Biochemist: The target is a GAF domain-containing protein from Lactobacillaceae, and the binder is a 63-residue minibinder.
Target sequence: MVTEEPSTIYDYQKLVNRVYHHSDFEFVGIALQAELYPYPIKWCFVAGNRNERFRKITLRRGFGIAGLVLRTGKPFYSNDLPKYTLSSAMYTPIAGAEALTAAAAIPLSSSTMGVVTGVLLAGYRDGKRQVSQESVKQLQGFIH
Starting binder, our first baseline: MKFIFQYDDDPKEVTMGKKEAIIFMRFLAHHKNGNENPTEEEVLSQFDSFKKVYGLSIIIEED

The predicted pose of the binder on its target:
Amino acid sequence: MVTEEPSTIYDYQKLVNRVYHHSDFEFVGIALQAELYPYPIKWCFVAGNRNERFRKITLRRGFGIAGLVLRTGKPFYSNDLPKYTLSSAMYTPIAGAEALTAAAAIPLSSSTMGVVTGVLLAGYRDGKRQVSQESVKQLQGFIH
Amino acid sequence: MKFIFQYDDDPKEVTMGKKEAIIFMRFLAHHKNGNENPTEEEVLSQFDSFKKVYGLSIIIEED
């Protein structure tokens, strides 16, 4: 019996690779939220990473770029990520781990009920290239 | 001074000192409003809005 859910399922590593190779972003990653309380958020798929520190990041639900995008379904972008790490890396630990200065992030919905289950983030390290609402639209164009 | 944050669907609280709390609330306001550089006064005035948008309650304790 075929489910009522859409048959399209993200292949997250292929998506990250496609974004990375068809853009000038220096880092691309997907974070997923666990299904069981306390619903931690982890970076599961990356491209352009300089190290493996992303594997050790665990965000509490509602915290970090990924946590807020997941909670609201609303995209985010910033061209001055270091300003949020002034006294703590709690809110942008991926930016610290990958030395990001600018990033855009969009929600990823499961095929089931449109629930937001992940976040696609892409960014720059050089302090010169900027993101905007156009970067958000660019990322949205990669997801089907 | 301590700021205590609690999401309405999470039994655990998060406590921050004022400096960290202001940075966190600036991040919230940036995400919510698109205001990239809110003042401290602006974020301290938005507790009701943070509750409505995020389900986040904020309590200040003087110590």
Every structure and binding outcome we discuss is computed; none has been measured. I need a binder at least as good as the baseline. Does the M16Q + Y54Q variant clear that bar?

Structural biologist: No, it is predicted to fall far short, so the baseline stays. In the baseline, the binder's Tyr54, on helix 2, lies against the target's Leu68 and Thr72, while its backbone hydrogen-bonds to Arg71. Met16, on strand 2, only grazes Phe63, Met90 and Tyr91. With both glutamines in place the model can't settle on a reliable pose, so there are no new contacts to compare. Swapping two largely nonpolar side chains for polar ones may be the problem, but the two changes can't be separated.

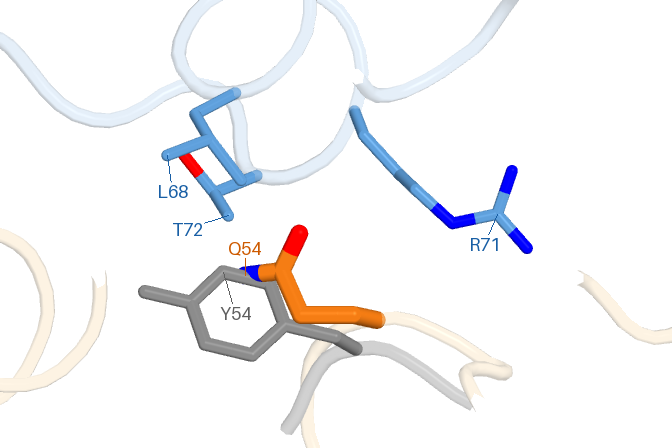
Close-up of Y54Q, with the old side chain gray, the new one orange and the target's Leu68, Arg71 and Thr72 blue. These views use one predicted model apiece and draw its polar contacts as dashes; a bond that most other predictions lack is treated as absent in the text.

Biochemist: Is D10E + E36Y likely to gain or lose affinity? Both positions are in loops.

Structural biologist: Likely to lose a great deal, by the predictions; the baseline is unchanged. Asp10 hydrogen-bonds to the target's Tyr37 and forms a salt bridge with Arg60. Glu10 pairs with Arg61 instead and loses Tyr37. At position 36, the glutamate's backbone hydrogen bond to Lys83 disappears, and the new tyrosine finds no lasting partner. His31 gains a backbone hydrogen bond to Lys74, which evidently doesn't compensate. The extra length of glutamate probably shifts its charge away from the original partners, though E36Y may share the blame.

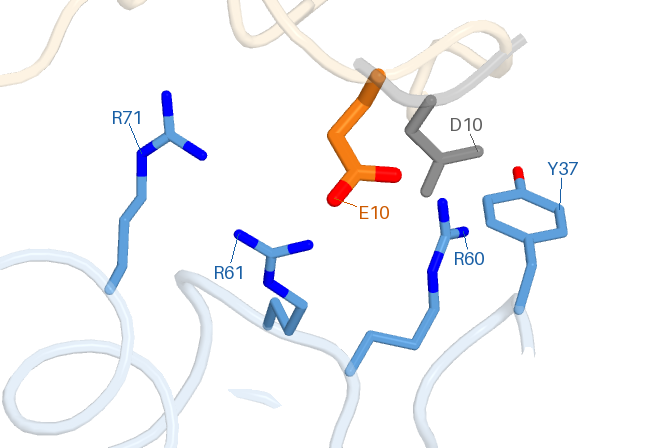
Close-up of D10E, with the target's Tyr37, Arg60, Arg61 and Arg71.

Biochemist: Could Y7F + K12D + H30N + I58V boost binding?

Structural biologist: No, it is expected to reduce binding severely, and we keep the baseline. Tyr7, on strand 1, packs against the target's Gly62, Phe63 and Arg71, and its side chain hydrogen-bonds to Gly62's backbone. Phe7 keeps the packing but, without a hydroxyl, loses that bond. On helix 1, His30 packs against Phe76, Ser78 and Tyr84 and hydrogen-bonds to Tyr84 and the backbone of Tyr77; Asn30 retains only the Tyr84 bond. Position 12 keeps its backbone bond to Arg60, and position 58 has no lasting contact either way. Asp8 also loses its salt bridge with Arg71. The lost polar contacts plausibly matter, but four changes arrived together.

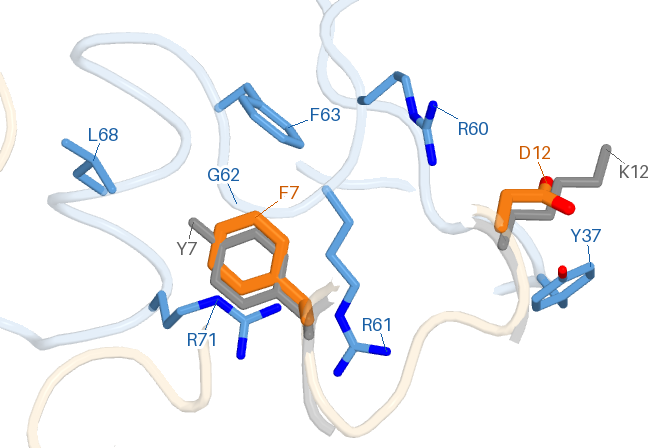
Close-up of Y7F and K12D, with the target's Tyr37, Arg60, Arg61, Gly62, Phe63, Leu68 and Arg71.

Biochemist: What's D8Q + I23L likely to do to binding?

Structural biologist: Likely nothing much; it is predicted to be about level, so neither change is carried forward. Leu23, on helix 1, packs against the target's Tyr84, Leu86 and Tyr91 just as Ile23 did, as might be expected of two similar-sized hydrophobic side chains. In the loop, neutral Gln8 gives up Asp8's salt bridge and merely brushes Arg71. His30 loses its packing on Tyr84. That suggests the Asp8 salt bridge is not decisive here.

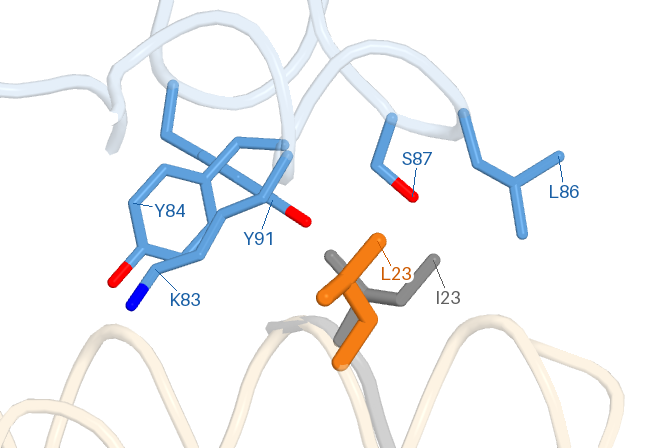
Close-up of I23L, with the target's Lys83, Tyr84, Leu86, Ser87 and Tyr91.

Biochemist: How does E20D + I23T compare with the baseline in its affinity for the target?

Structural biologist: It is predicted to outperform it, so both changes are kept and this variant becomes the baseline. Glu20, on helix 1, packed against the target's Ser88 and made a backbone hydrogen bond to Tyr91. Asp20 packs on Leu86 and Ser87 instead, and its side chain hydrogen-bonds to both the side chain and the backbone of Ser87. Thr23 keeps Tyr84 and Leu86 but lets go of Tyr91, and His30 no longer packs on Tyr84. The new polar contacts with Ser87 are a plausible source of the gain, though the pair was never split.

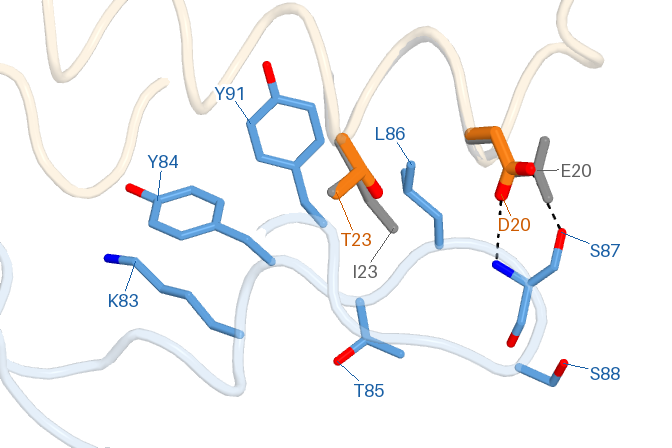
Close-up of I23T and E20D, with the target's Lys83, Tyr84, Thr85, Leu86, Ser87, Ser88 and Tyr91.

Biochemist: Is E13Y + M16F + F27A + E36V likely to strengthen binding?

Structural biologist: No, it's predicted to be neutral, and the baseline stands. Phe27, on helix 1, reaches the target's Gly64, Ile65, Leu68, Phe76, Tyr84 and Tyr91; Ala27 touches only the two tyrosines. Phe16, in contrast, packs on Phe63 and Leu86, where Met16 had only a glancing contact with Phe63. Val36 preserves the backbone bond to Lys83, Tyr13 still just skims Arg60, and Lys12 moves away from Arg60. The added aromatic surface at 16 may offset what is lost at 27, but the variant shows only the net effect.

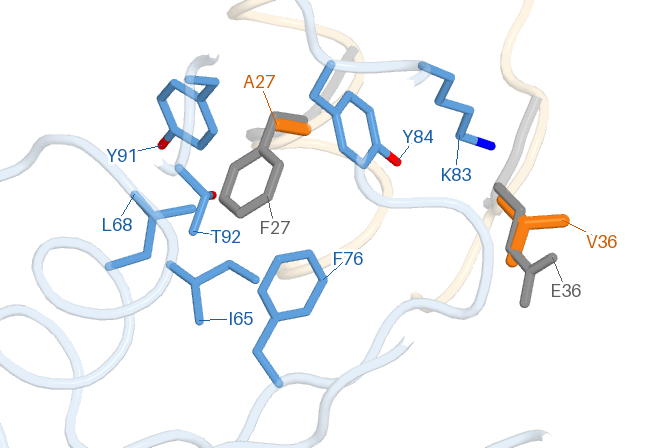
Close-up of F27A and E36V, with the target's Ile65, Leu68, Phe76, Lys83, Tyr84, Tyr91 and Thr92.

Biochemist: Does Y7K + F24W at least match the baseline?

Structural biologist: No, it is predicted to fall far short; nothing is carried forward. Lys7 hydrogen-bonds to the backbone of the target's Arg61 and still packs on Phe63, but it loses Gly62 and Arg71 and puts a positive charge near Arg60. Trp24, on helix 1, keeps Phe24's packing on Phe63 and Tyr91. Nearby, Asp9 loses a backbone bond to Arg61 and Pro11 loses Tyr37, despite new packing by Asp9 on Arg61 and Val14 on Met90. Charge repulsion at position 7 is a reasonable suspect, but F24W isn't cleared.

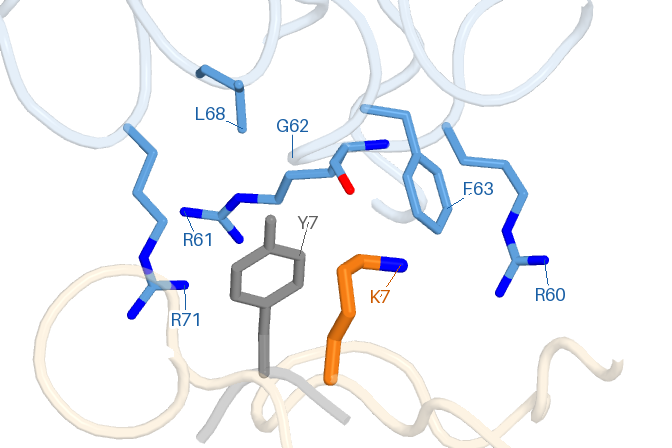
Close-up of Y7K, with the target's Arg60, Arg61, Gly62, Phe63, Leu68 and Arg71.

Biochemist: Is K12R + G17N + R26K + F27L likely to gain or lose affinity?

Structural biologist: Likely to gain, by the predictions. All four changes are kept, making a new baseline. Arg12, in the loop, packs on the target's Pro38 as well as Arg60, although it still sits near Arg60's like charge. Leu27 keeps Gly64, Leu68, Phe76 and Tyr84 while giving up Ile65 and Tyr91. Asn17 makes no lasting contact, and Lys26 just grazes Tyr84, as Arg26 did. Met16 now packs on Tyr91, while Asp9 loses its backbone bond to Arg61. Arg12's broader packing may help, but the contacts don't isolate the cause.

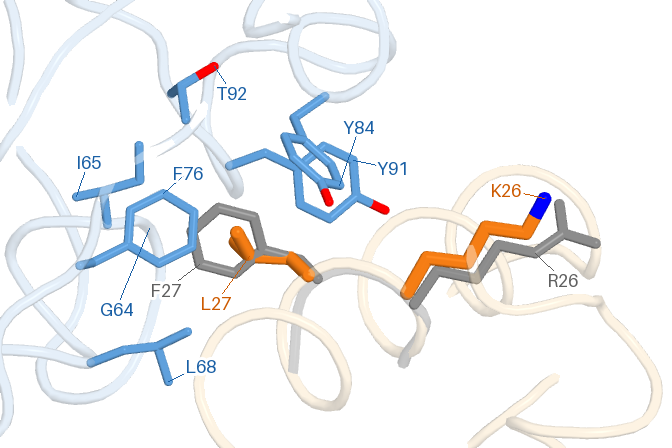
Close-up of F27L and R26K, with the target's Gly64, Ile65, Leu68, Phe76, Tyr84, Tyr91 and Thr92.

Biochemist: Could D9E + R12K + E13M + N37S boost binding? All four are loop positions.

Structural biologist: No, it is predicted to weaken binding, so the baseline holds. Asp9's salt bridges with the target's Arg61 and Arg71 shrink to a light touch on Arg61 by Glu9. Lys12 loses the packing on Pro38 and Arg60, Met13 has no lasting contact, and Ser37 gives up Asn37's hydrogen bond to Lys83. Asp8's salt bridge with Arg71 goes too, as do Asp20's packing on Ser87 and His31's hydrogen bond to Thr72. Weaker charge pairing with the arginines probably contributes, but it can't be singled out.

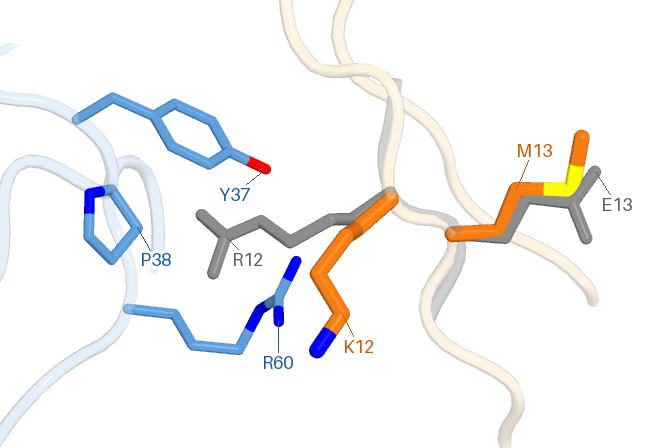
Close-up of R12K and E13M, with the target's Tyr37, Pro38 and Arg60.

Biochemist: What's K32A + K51Y likely to do to binding?

Structural biologist: Likely enhance it, according to the predictions. Both changes stay, and this variant is the new baseline. Lys32, on helix 1, was only grazing the target's Lys74; Ala32 makes a backbone hydrogen bond to it. Position 51, on helix 2, has no lasting contact before or after. Removing a positive charge beside a target lysine is a plausible benefit, though any contribution from Tyr51 is unexplained.

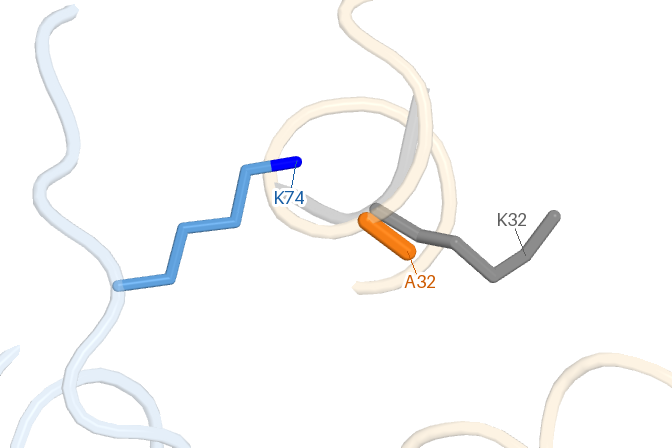
Close-up of K32A, with the target's Lys74.

Biochemist: How does Y7A + R12K compare with the baseline?

Structural biologist: It is predicted to fall far short, and the baseline remains. Ala7 loses Tyr7's hydrogen bond to Gly62's backbone and its packing on Gly62 and Phe63, leaving a faint touch on Arg71. Lys12 swaps Arg12's packing on Pro38 and Arg60, and its side-chain bond to Pro38's backbone, for a backbone bond to Arg60. Asp10 gains a salt bridge with Arg60 and Tyr54 packs on Arg71, but Asp8's salt bridge, Glu13's backbone bond to Arg60 and Met16's packing on Phe63 all vanish. Alanine is probably too small to replace the tyrosine, with R12K a possible contributor.

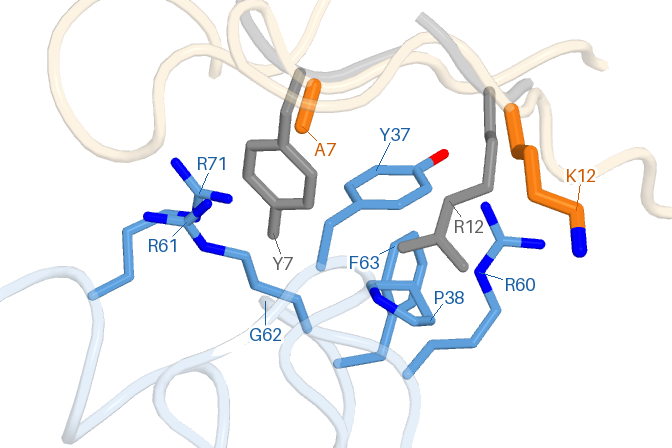
Close-up of Y7A and R12K, with the target's Tyr37, Pro38, Arg60, Arg61, Gly62, Phe63 and Arg71.

Biochemist: Is F5Y + L27K likely to strengthen binding?

Structural biologist: No, it is predicted to weaken it greatly, so neither change is adopted. Leu27 packs on the target's Leu68, Phe76 and Tyr84. Lys27 gives up all three, packing on Met90 and hydrogen-bonding to Tyr77's backbone. On strand 1, Phe5's slight touch on Phe63 is lost with tyrosine. Arg12 also lets go of Pro38, although Asp10 gains a salt bridge with Arg60. A charged side chain likely suits this greasy patch poorly; F5Y may add to the loss.

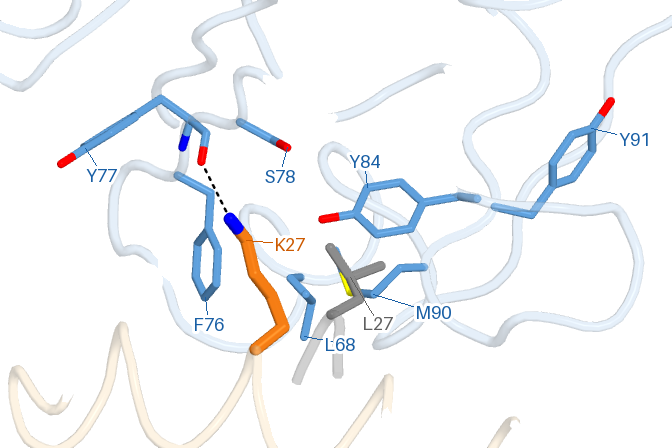
Close-up of L27K, with the target's Leu68, Phe76, Tyr77, Ser78, Tyr84, Met90 and Tyr91.

Biochemist: Does V14A + A21G clear the bar of matching the baseline?

Structural biologist: Yes, it is predicted to match it, but without a gain the baseline is left as it was. Val14, on strand 2, packs on the target's Arg60, Phe63 and Met90; the smaller Ala14 keeps only Phe63. Position 21, on helix 1, has no lasting contact either way. Phe24 loses Tyr91, while Met16 gains Leu86, Asp20 bonds to Ser88's backbone and Asn37 bonds to Lys83. Those gains may balance the losses.

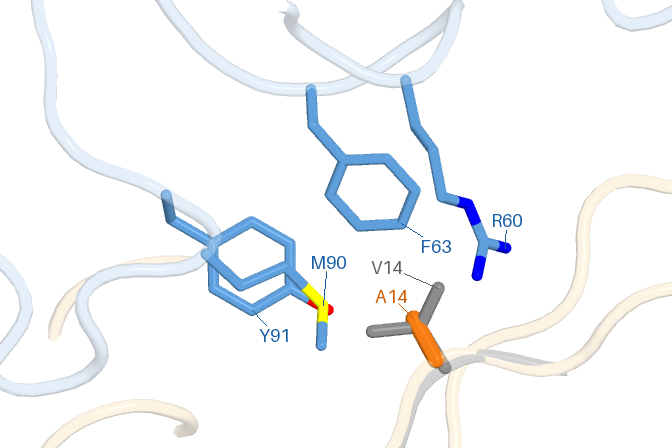
Close-up of V14A, with the target's Arg60, Phe63, Met90 and Tyr91.

Biochemist: Is E13W + Y54Q likely to gain or lose affinity?

Structural biologist: Likely to lose affinity, the predictions say, so we stay with the baseline. Gln54 keeps the backbone bond to the target's Arg71 but drops Tyr54's packing on Leu68 and Thr72. Trp13 merely skims Arg60, losing Glu13's backbone bond. Asp9's salt bridge with Arg61 is also lost, while Asp10 gains one with Arg60. Losing the aromatic ring at 54 probably hurts, but E13W clouds the reading.

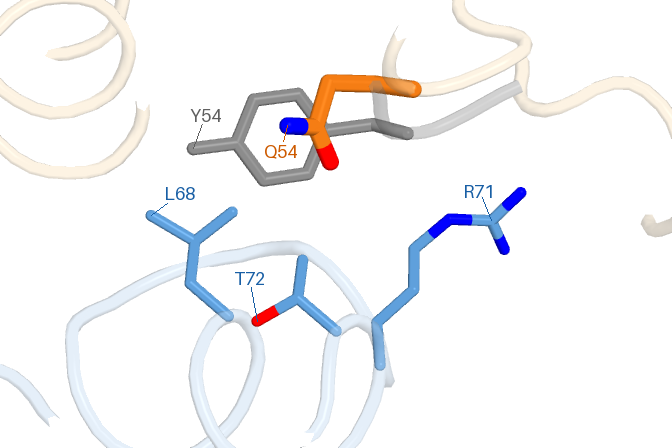
Close-up of Y54Q, with the target's Leu68, Arg71 and Thr72.

Biochemist: Could V14Q + L27W boost binding?

Structural biologist: No, it is predicted to weaken binding by a wide margin, and the baseline is kept. Trp27 actually touches more of the target: Gly64, Ile65, Phe76, Leu81, Pro82, Tyr91 and Thr92. It loses Leu68 and Tyr84, however. Gln14 keeps only Phe63. Elsewhere, Asp9 loses its salt bridge with Arg61, and Asp20 loses Leu86 and its bond to Ser87's backbone. Tryptophan's bulk may disturb these neighbors, but V14Q could also matter.

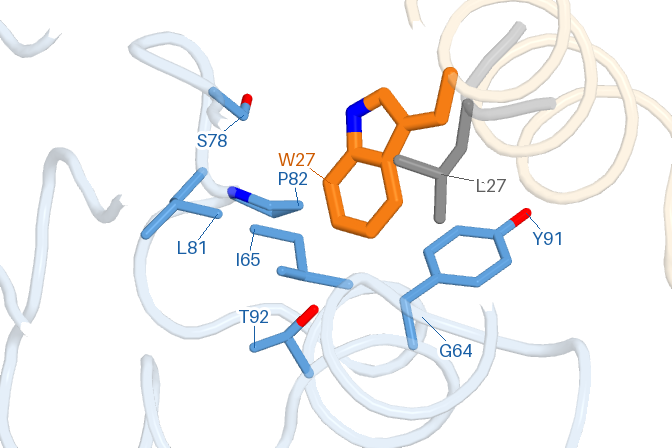
Close-up of L27W, with the target's Gly64, Ile65, Ser78, Leu81, Pro82, Tyr91 and Thr92.

Biochemist: What's N17G + G55D likely to do to binding?

Structural biologist: Likely nothing; it is predicted to be about level, and the baseline stays. Both are loop positions at the margin. Asn17's slight touch on the target's Ser87 disappears with glycine, and position 55 only skims Arg71 before and after. Asp8 loses its salt bridge with Arg71 and Phe24 its packing on Tyr91, while Asp20 gains a bond to Ser88's backbone. Changes at such lightly used positions would be expected to matter little.

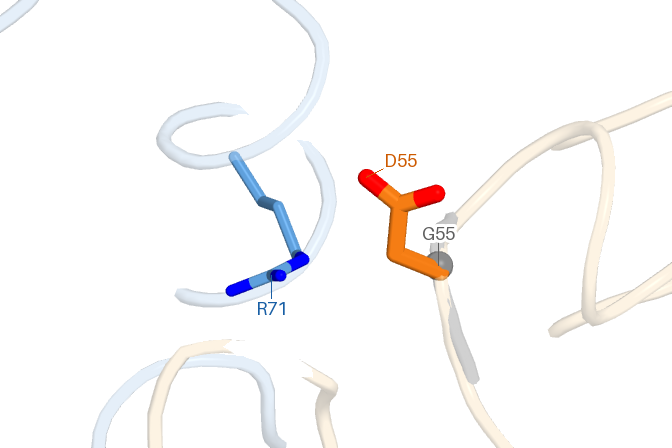
Close-up of G55D, with the target's Arg71.

Biochemist: Which design is the overall best, then, and what does it carry?

Structural biologist: The baseline set by K32A + K51Y. It combines E20D, I23T, K12R, G17N, R26K, F27L, K32A and K51Y, and is predicted to bind far better than the starting design.
Best design: MKFIFQYDDDPREVTMNKKDAITFMKLLAHHANGNENPTEEEVLSQFDSFYKVYGLSIIIEED

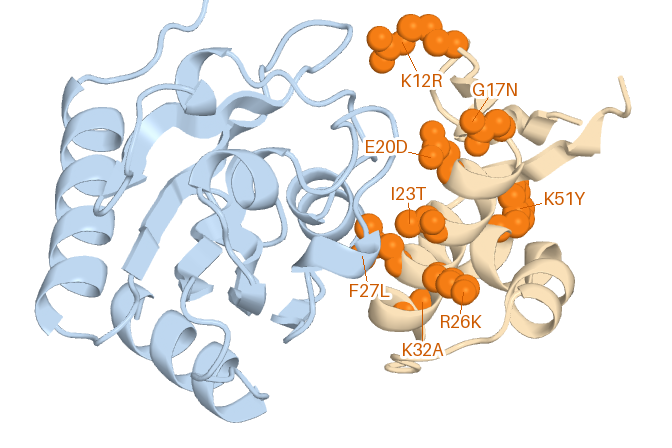
The whole final complex, with the target pale blue, the binder pale orange and the side chains that differ from the start shown as orange spheres.

Biochemist: What does this target want from a binder?

Structural biologist: The predictions favor a tyrosine at 7, for both its ring and its hydroxyl, against Gly62, Phe63 and Arg71. Phenylalanine, lysine and alanine there all appeared in variants predicted to be much weaker, though never alone. They also favor a tyrosine at 54 over Leu68 and Thr72; both variants with glutamine lost ground.

At 27, facing Leu68, Phe76 and Tyr84, a mid-sized hydrophobic such as leucine looks best. Alanine was tolerated in one combination, while lysine and tryptophan came with large predicted losses. Aspartate at 20 and threonine at 23 suit the stretch from Tyr84 to Ser87 as a pair. Histidine at 30 makes both packing and polar contacts, and its one replacement, asparagine, came in a variant predicted to be much weaker.

Around Arg60, Arg61 and Arg71, keep aspartates at 9 and 10; lengthening either to glutamate coincided with a predicted loss. Asp8 seems more dispensable. Arginine at 12 is favored over lysine, perhaps for its reach to Pro38, despite Arg60's like charge. Beside Lys74, a small neutral residue at 32 seems preferable to lysine.

So the predictions favor avoiding new positive charge at 7, charge or excess bulk at 27, and the loss of the rings at 7 and 54. Since these changes were all tested in company, treat each as a lead to test singly.